The target was a bacterial oxidoreductase.

Target sequence: MAPAAVRRRLTWQRAEVVQVARESARASRLTLAPPDWPGHVPGQHLDVRLTAEDGYAAQRSYSIASPPRPGHVELVVERLPDGEVSPYLTEVLVPGDLLELRGPIGGYFVQPDGGAPVQLIAGGSGVVPFLSMLGHHRAGDGDVRLLYSARTDVDLIGRAELARADGAVHVTLTRGAPAGWSGLTGRVDTAMLAAVTVPPARDPRVLVCGPTGFVEAVARELVTLGHPPGQIRTERFGATGGQ

Starting nanobody, numbered sequentially along the chain: QVQLVESGGGLVQAGGSLRLSCAASGRTADILAMGWYRQAPGKQRELVAAIVYFGKPSYGDFVKGRFTISRGNAKNTVYLQMNSLSVEDTAVYYCAAGNKFNKARRRFFEEDVDYWGQGTQVTVSS

Backbone model:
Amino acid sequence: MAPAAVRRRLTWQRAEVVQVARESARASRLTLAPPDWPGHVPGQHLDVRLTAEDGYAAQRSYSIASPPRPGHVELVVERLPDGEVSPYLTEVLVPGDLLELRGPIGGYFVQPDGGAPVQLIAGGSGVVPFLSMLGHHRAGDGDVRLLYSARTDVDLIGRAELARADGAVHVTLTRGAPAGWSGLTGRVDTAMLAAVTVPPARDPRVLVCGPTGFVEAVARELVTLGHPPGQIRTERFGATGGQ
Amino acid sequence: QVQLVESGGGLVQAGGSLRLSCAASGRTADILAMGWYRQAPGKQRELVAAIVYFGKPSYGDFVKGRFTISRGNAKNTVYLQMNSLSVEDTAVYYCAAGNKFNKARRRFFEEDVDYWGQGTQVTVSS
């Protein structure tokens, strides 16, 4: 989707829930059909709002998991302890329900134009915007690679997308790996980044998404490896907001 | 680890009203649903009302619009307003809370209850 010439106002709309499916041990994939969806660019997000019968409302932002396509958007929502929105979305929402959303939102955390390489680095649910990018990636586009850190294999999000991009994806598990695991183990550190990511000499755009501590540590280590800070874009999830 | 404390029970004349309350304390992080069950002597425990955070309330068929479940200002408190009481409503009323909700039935079933209160007696006299 090309940037629009006229800025569009964000309005709340009621999207039909088309599907709710288990994505991982703690996450659900939602397929939504907003009646007036203008399209999105990979890396964008949307807001969801829940309103109780007494008028109390809570809202959270969620990265869009699906590549751009007409009429439907997908979210991957991880259920959080003490969350207000995520427990409803994962445990109560069913097909046929209506869900208030607005978007798309964001323009900073997007795949660059041209043929330059792109290195994606995700912690936990930070992989979700990268699923949109991998699904949109086409033959002839620049090199796109992913390093994805998760706690255990049952926490992995986007198995189908990861399998389709197999040669471009490295996965590391930090809290133990099952028997027969052929991927990486351990936290993302300087040695791992040097071994499996696009080197600074190729001047990649590097996108890092995940919990605040993960993003800050990885960004520091990328600079240590020689990546210019101007080539590193970060997006983080904290104790508040879209989780 | 979660404690549920009921209050508001007692003796009331038929046609009268009572308001029950239940406060949850302790590790309440994953409470998804709260509600009320009741048990009369010699009968099975049955759902009176349940509420899911951001969901619509649900009621047992016998309620017939007479009872209303509501949430307090904090998400860890629920109330049951019971109007038009009859002698058949005499029972021990239990607060219930759980981490599960049956999506297919859109209900908070007894087998999904993780925590029970001690119960409060409601007695309706003719």

All structures and binding effects described here were predicted by computation, and none was measured.

The first candidate carried F101->L in the binder's CDR3, and the predicted result for binding was a loss relative to the starting design, which served as the baseline. F101 had rested against target V92, whereas with leucine the binder could not be placed reliably. Leucine is still hydrophobic, so this suggested that the size or flat face of the ring mattered.

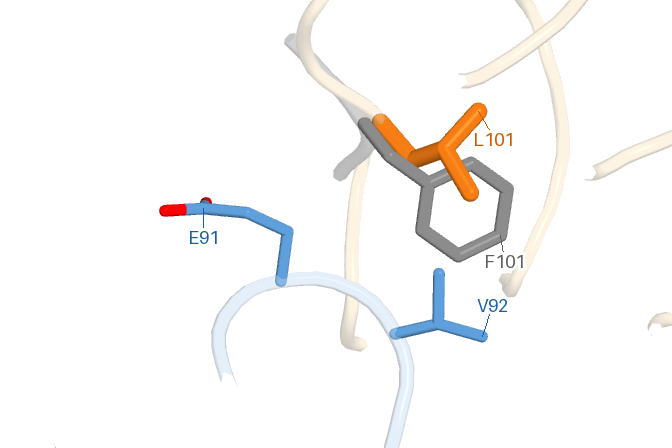
F101->L near target E91 and V92, with the old side chain in gray, the new one in orange and target residues in blue. Only one of the repeated predictions is pictured each time, with dashes for its possible hydrogen bonds; the text counts only contacts that most of the models share.

With L32->I in CDR1 and N99->L in CDR3, the modelled interaction suffered. Binder L32 had packed against target P87, E91 and V92, and binder N99 had made a hydrogen bond to target R79. Isoleucine branches closer to the backbone, and a leucine side chain cannot hydrogen bond, so either replacement could have done harm. No dependable complex emerged, and neither was kept.

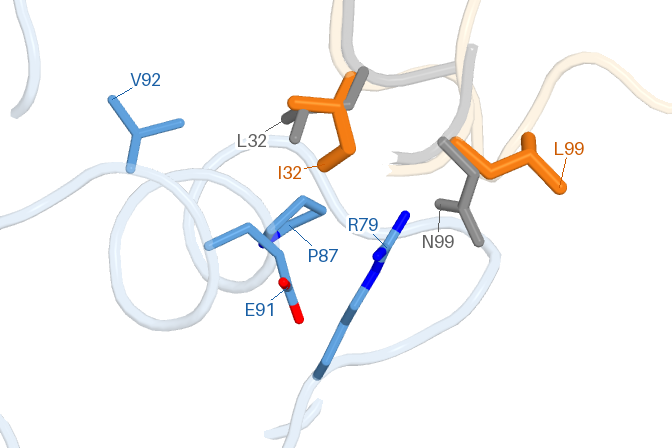
L32->I and N99->L with target R79, P87, E91 and V92.

L32->Y likely made the nanobody a much looser binder than the baseline. Leucine had fitted against the target helix bearing P87, E91 and V92, while the tyrosine variant had no well-defined binding position. A large ring may simply not fit there, although that is an inference. L32 stayed.

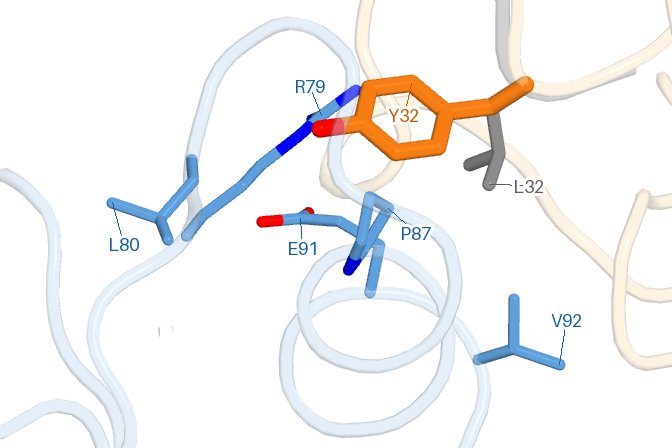
L32->Y, overlaid on the baseline pose, with target R79, L80, P87, E91 and V92.

For P57->Y in CDR2 together with R106->K in CDR3, computed binding fell below the baseline. Binder P57 had lain against target E53, and binder R106 had formed a salt bridge with target D97. Removing proline frees the backbone, and lysine keeps the charge but lacks arginine's forked hydrogen-bonding group. The variant's placement was too uncertain to show which mattered, and both replacements were dropped.

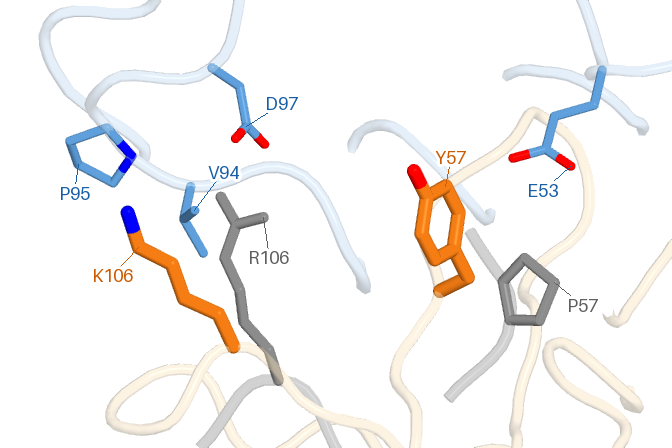
P57->Y and R106->K with target E53, V94, P95 and D97.

With Y53->H in CDR2, the predicted interaction benefited. The tyrosine had only grazed target Y56, E84 and Y88, but histidine packed properly against Y56. The smaller ring probably settled more easily beside that aromatic side chain, exchanging glancing touches for a closer fit. This candidate became the baseline.

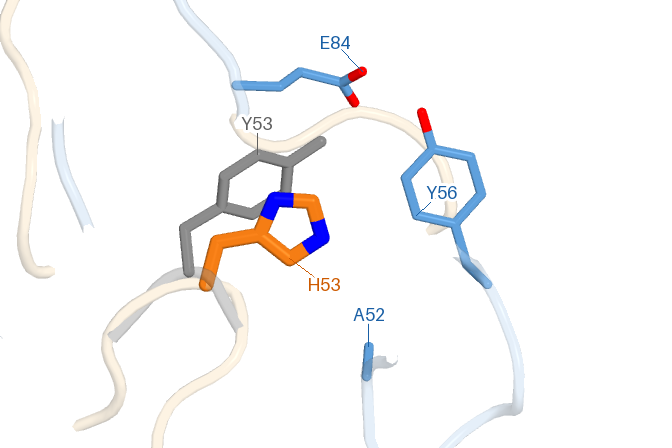
Y53->H with target A52, Y56 and E84.

V52->I in CDR2 and K103->A in CDR3 together gave a binder expected to be looser than the baseline. Binder I52 kept valine's contact with target V92 and also reached Y88. Binder K103 had lain along target E91, V92 and V94 while hydrogen bonding to the backbone of T90 and L93, and alanine retained only the V92 contact. Binder N99 also switched from its side chain to its backbone in bonding to target R79. Losing the lysine seemed the likelier cause, but the pairing left that open, and neither replacement went forward.

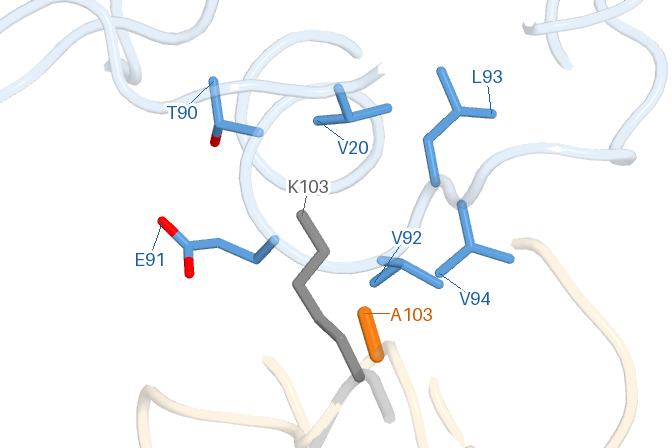
K103->A with target V20, T90, E91, V92, L93 and V94.

Binding was next computed for F54->Y in CDR2, and the result was a large loss relative to the baseline. Binder F54 had been nestled among target L50, T51, A52, Y56, E84 and Y88, and adding just a hydroxyl left no credible bound arrangement. My reading was that this pocket lacked either room for the oxygen or a partner to compensate for burying it. Phenylalanine was retained.

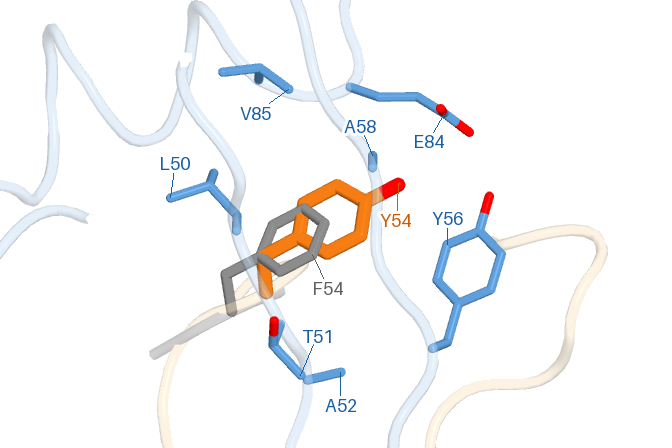
F54->Y with target L50, T51, A52, Y56, A58, E84 and V85.

With K103->N alone, the modelled interaction suffered. Lysine's long aliphatic stem had covered target E91, V92 and V94, with hydrogen bonds reaching the backbone of T90 and L93, whereas the asparagine variant could not be positioned with confidence. Asparagine can donate hydrogen bonds but is short and neutral. As with the earlier alanine, that pointed to a need for reach, positive charge or both, and K103 stayed.

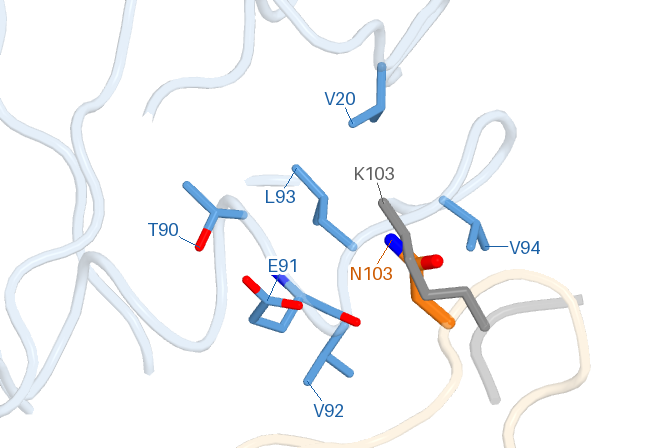
K103->N with target V20, T90, E91, V92, L93 and V94.

F101->K was predicted to make a far looser binder than the baseline. The ring's contact with target V92 gave way to an unresolved binding mode. Target E91 lay nearby, yet a positive charge evidently did not compensate, perhaps because a flexible, charged chain makes a poor cover for valine. The baseline was unchanged.

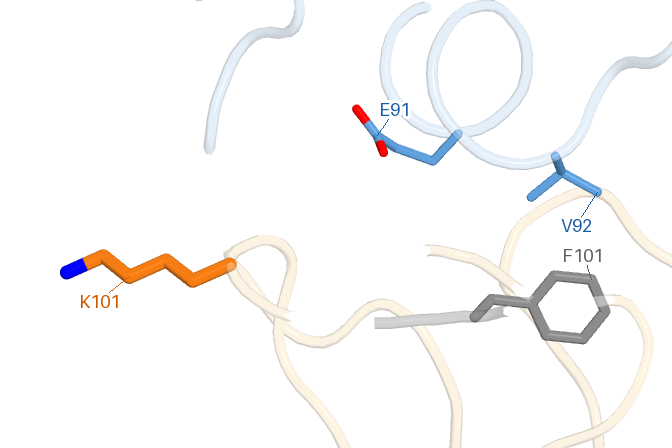
F101->K, overlaid on the baseline pose, with target E91 and V92.

For D30->R in CDR1, the computed result was a loss of binding relative to the baseline. The backbone of binder D30 had hydrogen bonded to target R79, while arginine leaned on target P81 instead. Binder A29 picked up a contact with target D82, but binder N99 lost its hydrogen bond to R79. Putting a positive charge near that target arginine may have unsettled the polar contacts around it, and the replacement was set aside.

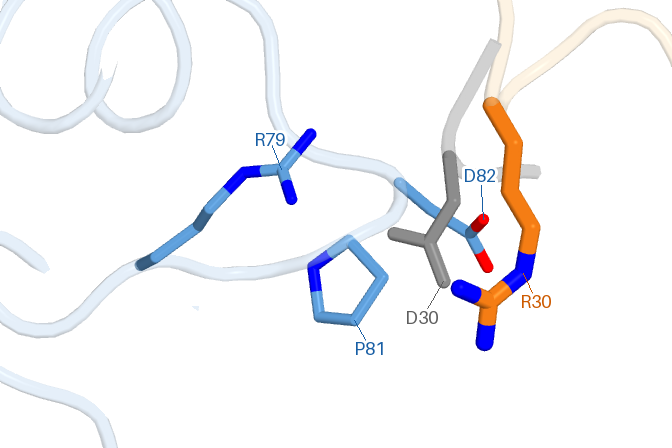
D30->R with target R79, P81 and D82.

When F101->L was combined with R106->K, the predicted interaction suffered badly. The original residues had packed on target V92 and paired with target D97, respectively, and the variant yielded no trustworthy complex. The drop was larger than for F101->L alone, hinting that lysine was an imperfect substitute at position 106, though the baseline had changed between those comparisons. Neither replacement was kept.

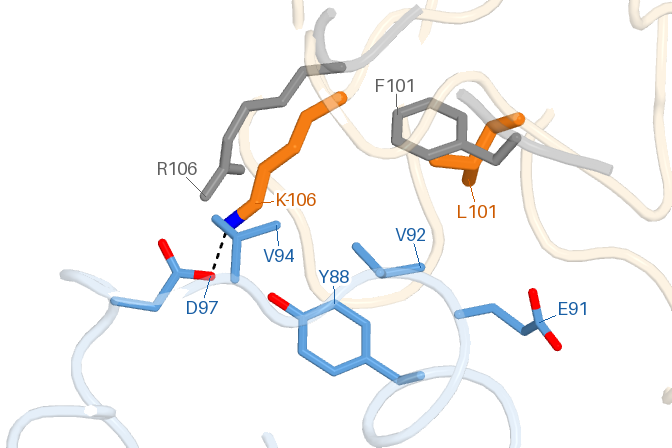
F101->L and R106->K with target Y88, E91, V92, V94 and D97.

F101->Y made the nanobody, by prediction, a tighter binder than the baseline. Tyrosine sat against target V92 just as phenylalanine had, so the contacts did not explain the gain. Set beside leucine and lysine, it supported a preference for an aromatic ring here, with a tolerance for the hydroxyl that position 54 lacked. Y101 joined H53 in the baseline.

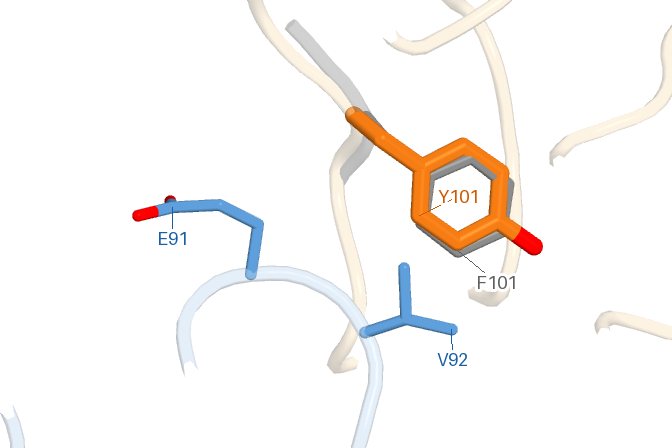
F101->Y with target E91 and V92.

Binding was then modelled for D30->M, and the result was approximate parity with the baseline. The backbone hydrogen bond to target R79 disappeared, methionine only brushed target P81, and binder L32 gained packing against target V92. That hydrogen bond thus seemed dispensable or readily offset, so arginine's earlier cost more plausibly came from its charge or the disturbance of binder N99. D30 remained in place.

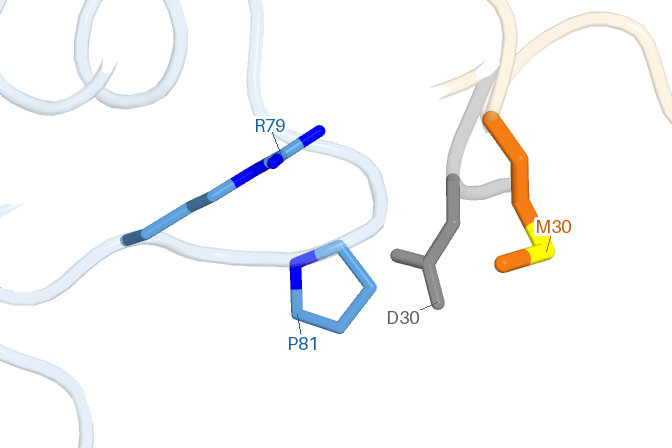
D30->M with target R79 and P81.

With A104->Y in CDR3, the computed interaction benefited. Alanine had made no lasting contact with the target, whereas tyrosine reached target V94 and packed against it. The larger side chain probably extended the nonpolar surface already covered by neighbouring binder K103. This replacement was carried into the baseline.

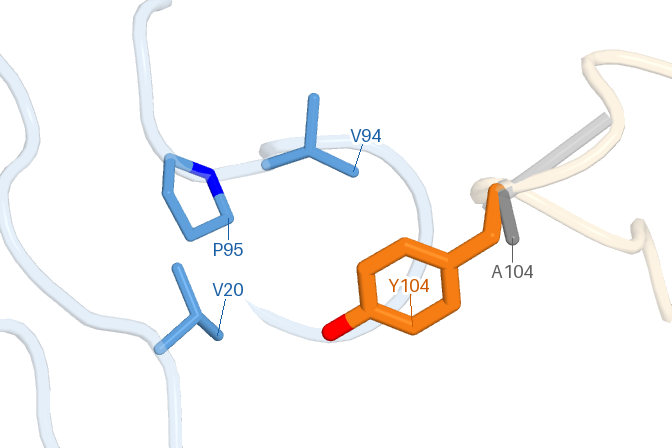
A104->Y with target V20, V94 and P95.

G55->A in CDR2 with R105->K in CDR3 gave a binder expected to be tighter than the baseline. Glycine had skimmed target Y88, and alanine lightly touched both Y88 and V92. Neither residue at binder position 105 engaged the target steadily. Binder F54 regained packing against target E84, a contact seen in earlier designs. Alanine may have steadied the loop beside F54, but these small shifts did not clearly account for the gain, and neither replacement could be credited alone. Both were kept.

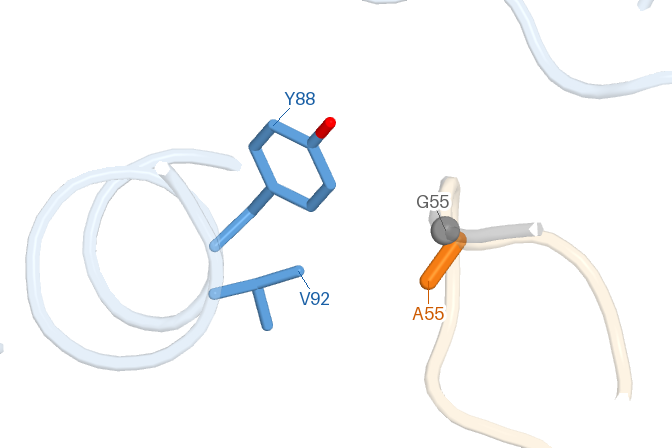
G55->A with target Y88 and V92.

The best design of the series therefore carried Y53->H, G55->A, F101->Y, A104->Y and R105->K, and its predicted binding ranked far above that of the start, with a confidently modelled interface.

Final sequence: QVQLVESGGGLVQAGGSLRLSCAASGRTADILAMGWYRQAPGKQRELVAAIVHFAKPSYGDFVKGRFTISRGNAKNTVYLQMNSLSVEDTAVYYCAAGNKYNKYKRRFFEEDVDYWGQGTQVTVSS

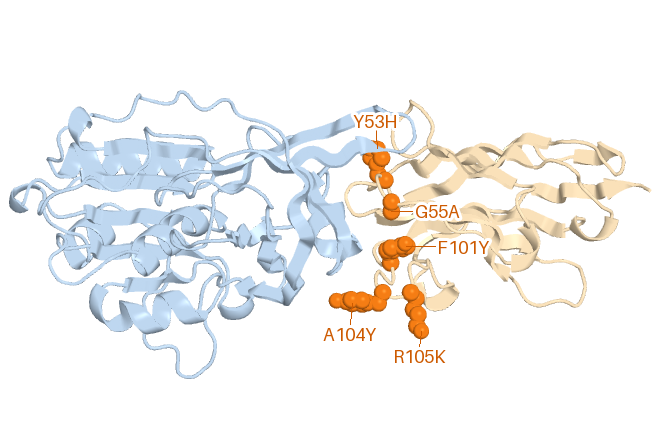
The whole final complex, with the target in pale blue, the binder in pale orange and side chains that differ from the start as orange spheres.

For this target, the predictions favored a CDR2 with phenylalanine at 54, seated among target L50, T51, A52, Y56, E84 and Y88, and a compact histidine at 53 against target Y56. In CDR3 they favored an aromatic ring at 101, preferably tyrosine, on target V92, and another tyrosine at 104 on target V94. Between these, they preferred a long lysine at 103 that lay across target E91, V92 and V94 and bonded to the backbone of L93. Binder L32 against target E91 completed the packing on that helix.

The preferred designs also kept binder N99 bonded to target R79 and binder R106 paired with target D97, although neither position was varied alone. A55 and K105 were likewise supported only as a pair, and the final salt bridge from framework K75 to target D82 went untested. The predictions argued most strongly against tyrosine at 32 or 54 and lysine at 101, and also against leucine at 101, a short side chain at 103 and arginine at 30.